The target was a PEGA domain-containing protein from Pseudomonadota.

Target sequence: MNKGVTLLLVTGAFIGSMLTEGCTQMPTEKQSVSDMRPQISFKADGNRAQSSRVIVDGLDMGVVSDFIDGKSAVRVLPGTHIVSVISDTGVLLTEKVYLGDGVSRSFIVK

Starting nanobody, numbered sequentially along the chain: EVQLVESGGGLVQPGGSLRLSCAASGFTFSRALMSWVRQAPGKGLEWVATILSNGSFIDYVDSVKGRFTISRDNAKKSLYLQMNSLRAEDTAVYYCARGFFKTLEPAYRGQGTLVTVSS

Computed backbone of the complex, before any changes:
């Protein structure tokens, strides 16, 4: 079983009815845009801001550090949402925002 | 479908006590931030108290601090408000709500329970 070498060296021998072999890696990158649900993320420095709880529409989604801008995000349905960030000493942020498909919104938590 | 059902209201004299309960269904209660809000006759909604999903954050409007205690039982999916030292100005319909009051949508609160504080 020669598994590691198979790649795409086949010229037309692989048939036409197959998967569309697409080109080398391009289809994979296009698949990454199939999820168009809105995204919510945060920019935060310091332990207090990063350990605060993220509340969306009244539901605790985890800590701010789980959803740092550029790394991870909360996915929500399109529409109006209420986003809050709550630390052990008080409410750091509460905003009502409209988010459409394909939108990414980042909040600064101080 | 979110459902919140309040109970425990009634008529009580000034200085008395009542305990309100709220039964929740249709969402993961143990992850929800919960609040009590109230509406006095002819007035707008006033936020009363809020408790975080695990109980680690609790806050009250100043006018009830020291007299009211919010609590929750996640296993029973229930929210409570113990109201002591009641005053006439506490007369209102009390609503259980998911989330903060300031931006609370009606779909996330119950029908309310009436508390009347009168001699």
């Amino acid at each position: 079983m020669n598994k590691g070498v198979t790649l795409l060296l086949v010229t037309g021998a692989f048939i036409g009815s197959m998967l569309t072999e697409g080109c080398t890696q391009m289809p994979t990158e296009k698949q990454s845009v199939s999820d168009m649900r809105p995204q919510i993320s945060f920019k935060a420095d310091g332990n207090r801001a990063q350990s605060s709880r993220v509340i969306v529409d009244g539901l605790d989604m985890g800590v701010v550090s789980d959803f740092i801008d550029g790394k991870s995000a909360v996915r929500v349905l399109p529409g109006t949402h209420i986003v809050s960030v709550i630390s052990d000493t008080g409410v750091l942020l509460t905003e009502k925002v409209y988010l459409g498909d394909g939108v990414s919104r980042s909040f600064i938590v101080k | 479908e979110v459902q919140l059902v309040e109970s425990g209201g009634g008529l009580v004299q000034p200085g008395g006590s009542l305990r309100l309960s709220c039964a929740a269904s249709g969402f993961t209660f143990s992850r929800a931030l919960m609040s009590w809000v109230r509406q006095a006759p002819g007035k707008g909604l006033e936020w009363v108290a809020t408790i975080l999903s695990n109980g680690s954050f609790i806050d009250y409007v100043d006018s009830v601090k020291g007299r009211f205690t919010i609590s929750r039982d996640n296993a029973k999916k229930s929210l409570y408000l113990q109201m002591n030292s009641l005053r006439a100005e506490d007369t209102a319909v009390y609503y259980c709500a998911r989330g903060f009051f300031k931006t609370l949508e009606p779909a996330y609160r119950g029908q309310g329970t009436l508390v009347t504080v009168s001699s």

Every structure and effect on binding described here came from computation, not from an experiment.

The first mutant carried F100H in the nanobody's CDR3, where F100 had rested against target S84, I86 and V91. With this substitution, the complex was predicted to hold together about as before. H100 only grazed target I82, but binder F101 picked up target V91, which may have offset the loss. The starting design remained the parent, the design from which each mutant was made.

N54D changed a CDR2 asparagine that had no lasting contact with the target. It helped predicted binding, and this mutant became the parent. D54 formed a salt bridge with target R53, while binder F57 lost touch with target V91. Aspartate has nearly the shape of asparagine, so the new charge pair was the likely source of the gain.

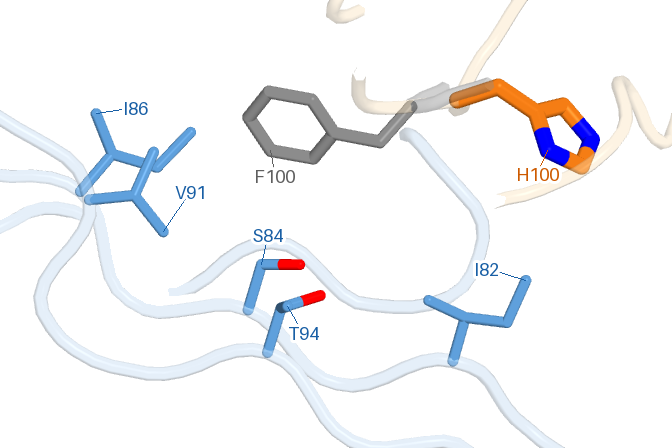
Binder F100H is shown with target I82, S84, I86, V91 and T94, the old side chain in gray, the new one in orange and target residues in blue. Each close-up shows one of several predicted models, with close polar atoms joined by dashes; the text goes by what most predictions agree on, which may be fewer bonds.



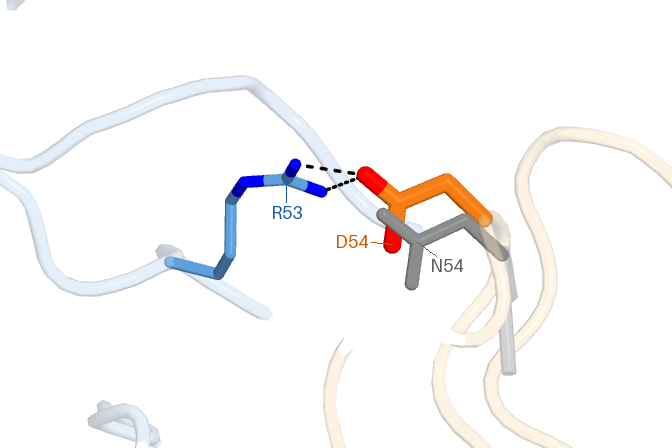
Binder N54D is shown with target R53.

L52D replaced a CDR2 leucine that lay against target R53 and I55. With the parent as the baseline, it lowered predicted affinity. D52 found no stable partner, and binder D54 lost its salt bridge. The leucine probably supplied nonpolar packing that helped position the charge pair, which a second carboxylate could not do.

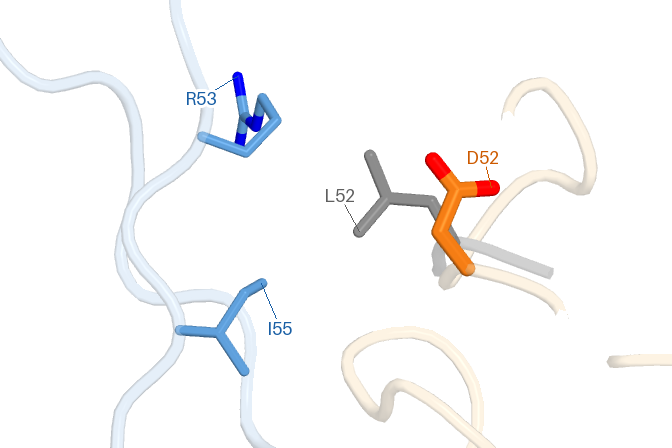
Binder L52D is shown with target R53 and I55.

L104V shortened a CDR3 side chain that touched target I82. The modelled complex stayed about as stable as before, and the parent was kept. V104 made no persistent contact, suggesting that the leucine's packing had contributed little.

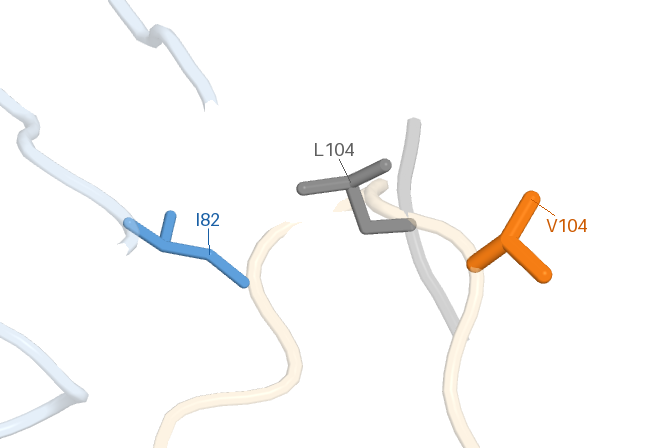
Binder L104V is shown with target I82.

The next mutant combined A32T, D54N and F101D. In the parent, A32 of CDR1 brushed target G58 and L59, D54 paired with target R53, and F101 covered target V91. The combination badly hurt predicted binding. T32 kept its light contacts, N54 lost the salt bridge, and D101 lay against target I82. The nanobody shifted, separating its R98 from target D57 and L59, and its L104 from target I82. Removing the charge pair and putting a carboxylate on a nonpolar surface may both have been costly.

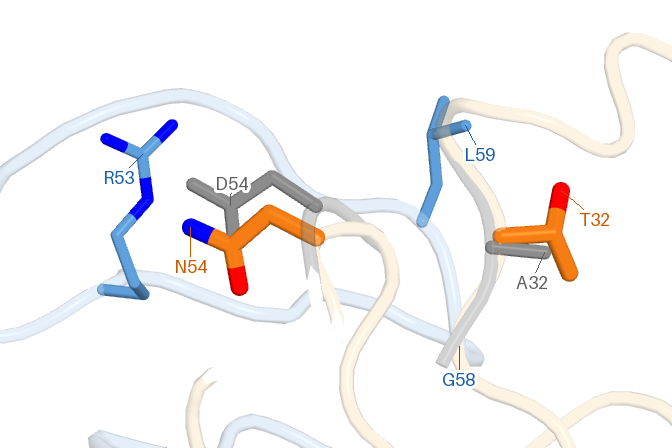
Binder A32T and D54N are shown with target R53, G58 and L59.

L33F, F57W and G99S enlarged a residue in each CDR. L33 had packed against target I55 and shared a backbone hydrogen bond with target G58, F57 had touched target I86 and G90, and G99 had skimmed target G58. Relative to the parent, predicted affinity fell sharply. The mutant could not be placed reliably on the target. Crowding near the backbone hydrogen bond was plausible, though no single substitution could be blamed.

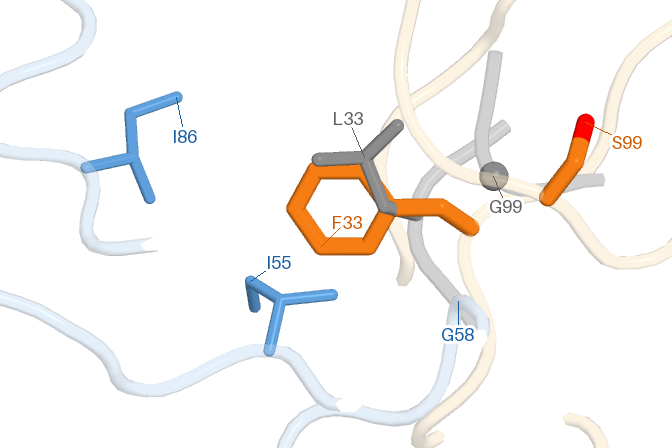
Binder L33F and G99S are shown with target I55, G58 and I86.

F101Y added a hydroxyl to the CDR3 ring resting on target V91. The substitution left the predicted strength of the complex about the same and was not kept. Y101 reached target G90 as well as V91, but the nanobody moved and its L104 left target I82, so the changes may have cancelled out.

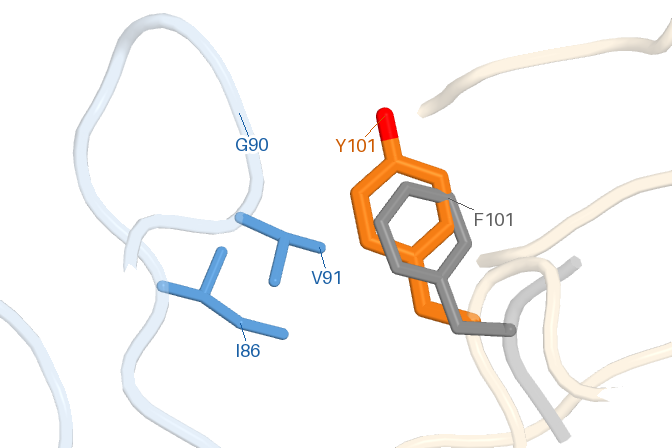
Binder F101Y is shown with target I86, G90 and V91.

F57Y made the same change to the CDR2 ring lying on target I86 and G90. It made no appreciable difference to predicted binding, and the parent stood. Y57 kept both contacts, so the hydroxyl appeared to be tolerated without adding anything.

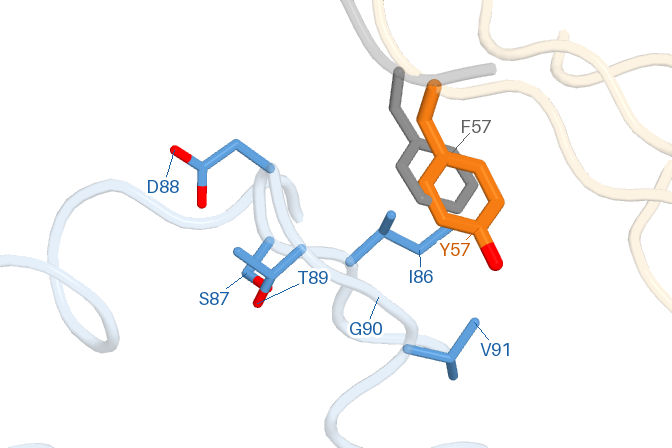
Binder F57Y is shown with target residues I86 through V91.

D54E, F57L and L104Y altered the binder's partners for target R53, for target I86 and G90, and for target I82, respectively. Predicted affinity stayed near the parent's, and the mutant was set aside. E54 and Y104 had no lasting contacts, and L57 only brushed target I86, S87 and D88. The contacts did not explain why losing the salt bridge cost so little here.

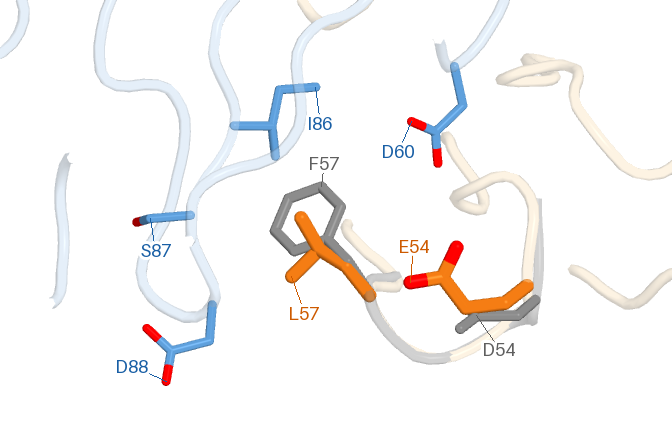
Binder F57L and D54E are shown with target D60, I86, S87 and D88, with the parent laid onto the mutant's pose.

R31K, A32V and L52K came next. The backbone of R31 in CDR1 had hydrogen-bonded to that of target D60, A32 had grazed target G58 and L59, and L52 had leaned on target R53 and I55. Owing to these substitutions, the modelled complex weakened greatly. No dependable bound arrangement emerged. A lysine beside target R53 could have been repelled, although that effect was not isolated.

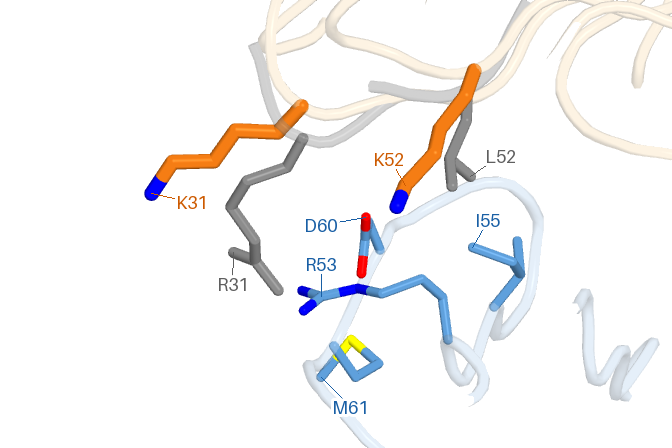
Binder R31K and L52K are shown with target R53, I55, D60 and M61.

Another mutant joined A32N, R98Y and F101W. A32 had sat lightly against target G58 and L59, R98 of CDR3 had hydrogen-bonded to the target D57 backbone and touched target L59, and F101 had covered target V91. Together they hurt predicted binding. N32 kept the alanine's faint contacts, but neither Y98 nor W101 held on to the target. The nanobody shifted, and its L33 came off target I55. Loss of the arginine's long, hydrogen-bonding side chain probably contributed.

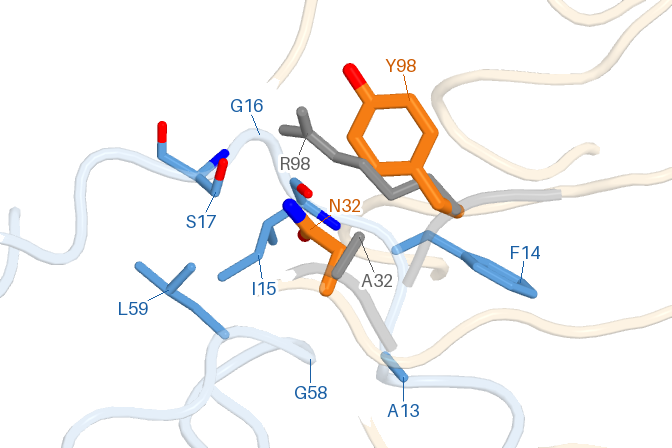
Binder R98Y and A32N are shown with target A13 through S17, G58 and L59, with the parent laid onto the mutant's pose.

L52N, F57R and L104W replaced nonpolar residues that had contacted target R53 and I55, target I86 and G90, and target I82, respectively. Against the parent, expected affinity was far lower. The mutant's position was too uncertain to assign contacts. Polar groups facing target I55 and I86 may have been a poor match for those isoleucines, in keeping with L52D.

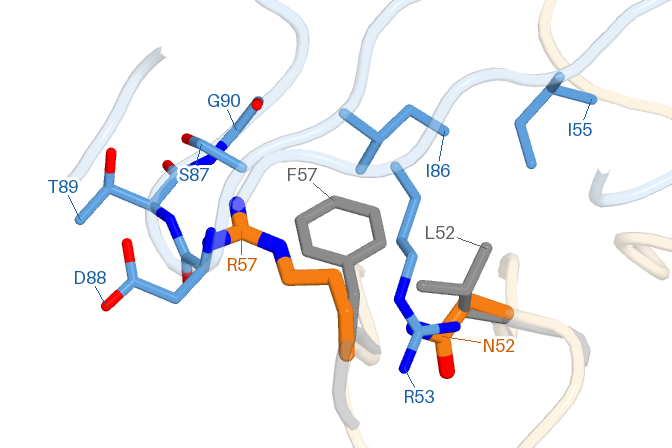
Binder F57R and L52N are shown with target R53, I55 and I86 through G90, with the mutant laid onto the parent's pose.

R31M, F57L and F101Y were made together. R31 had bonded to the target D60 backbone, F57 had rested on target I86 and G90, and F101 on target V91. Owing to this set, the predicted complex strengthened, and the mutant became the parent. M31 kept the backbone-to-backbone bond, which needs no particular side chain. L57 skimmed target I86 and S87, while Y101 packed against target I86 and V91. Binder E105 gained a salt bridge with target K96, and binder L104 left target I82. The bridge and the tyrosine's packing may have helped, but F101Y alone had been neutral, so the gain could only be assigned to the set.

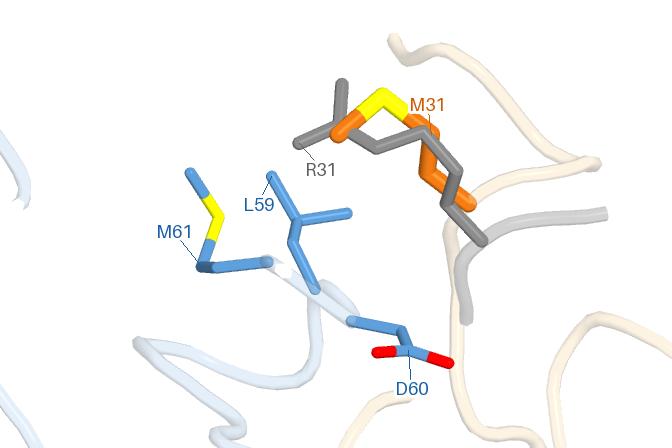
Binder R31M is shown with target L59, D60 and M61.

A32K, Y101T and T103N followed. A32 had lightly touched target G58 and L59, Y101 had covered target I86 and V91, and T103 of CDR3 had just reached target T94. These substitutions severely hurt predicted binding. No trustworthy placement was found. Threonine may have been too small to replace the ring, and lysine too large for the alanine's site.

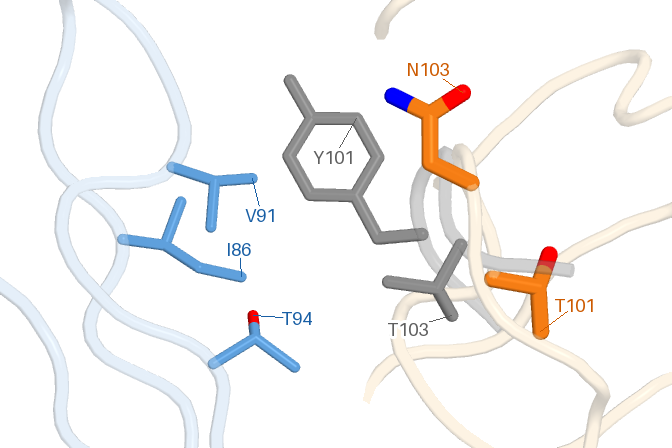
Binder Y101T and T103N are shown with target I86, V91 and T94, with the mutant laid onto the parent's pose.

L33I, R98K and G99F all faced the target loop around G58. L33 had bonded to its backbone and touched target I55, R98 had engaged target D57, G58 and L59, and G99 had grazed target G58. With the parent as the baseline, computed affinity dropped steeply. The bound arrangement was unresolved. A ring in place of glycine could have blocked close approach, and even the two conservative swaps altered shape or hydrogen bonding.

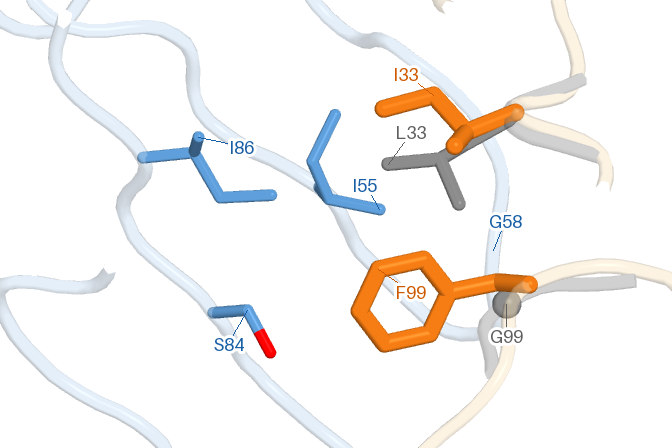
Binder L33I and G99F are shown with target I55, G58, S84 and I86, with the mutant laid onto the parent's pose.

T103D, L104V and P106G changed the later part of CDR3, where T103 had brushed target T94 and the other two had no stable contacts. As a result of these substitutions, the modelled complex grew stronger, and this mutant became the parent. D103 had no steady partner, V104 packed against target V91 and T94, and G106 grazed target I82. L104V alone had been neutral in an earlier parent, so perhaps exchanging rigid proline for flexible glycine let the loop seat the valine.

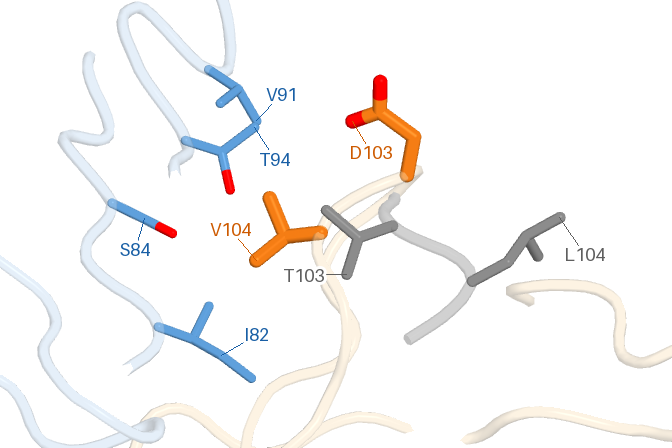
Binder L104V and T103D are shown with target I82, S84, V91 and T94, with the parent laid onto the mutant's pose.

L33D, L57Y and G99Y were then combined. L33 had contacted target I55 and the G58 backbone, L57 had skimmed target I86, S87 and D88, and G99 had just touched target G58. The combination greatly hurt predicted binding. No reliable bound structure resulted. Tyrosine at binder position 57 had been tolerated earlier, making charge at 33 or bulk at 99 the likelier causes.

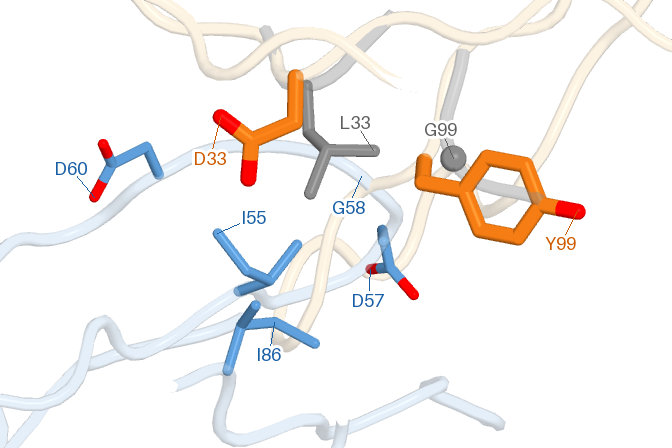
Binder G99Y and L33D are shown with target I55, D57, G58, D60 and I86, with the mutant laid onto the parent's pose.

The best design carried R31M, N54D, F57L, F101Y, T103D, L104V and P106G. It had a confidently modelled interface and was predicted to bind far better than the starting nanobody.

Final sequence: EVQLVESGGGLVQPGGSLRLSCAASGFTFSMALMSWVRQAPGKGLEWVATILSDGSLIDYVDSVKGRFTISRDNAKKSLYLQMNSLRAEDTAVYYCARGFYKDVEGAYRGQGTLVTVSS

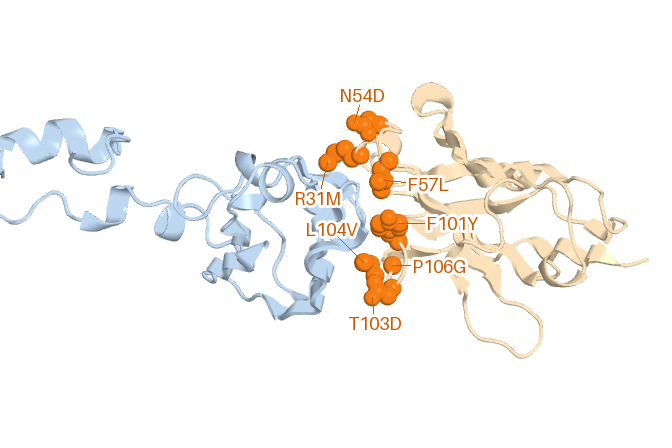
The final complex is shown with the target in pale blue, the binder in pale orange and side chains that differ from the start as orange spheres.

Overall, the predictions favored a binder that hydrogen-bonded along target residues 57 to 60. The backbones of binder residues 31 and 33 met target D60 and G58, binder S53 bonded to target D60, and binder R98 reached the target D57 backbone. Beside these, they favored leucines at binder positions 33 and 52 against target I55 and R53, and acidic side chains at 54 and 105 opposite target R53 and K96. At 54, aspartate made the bridge where glutamate did not. In CDR3, an aromatic ring at 101 and valine at 104, alongside D103 and G106, covered target I86, V91 and T94. Binder positions 57 and 100 tolerated some change.

The predictions disfavored aspartate at binder position 52. Other polar residues there, replacement of L33 or R98, enlargement of A32 or G99, and small polar residues at 101 also looked best avoided, though each was tested only in combination.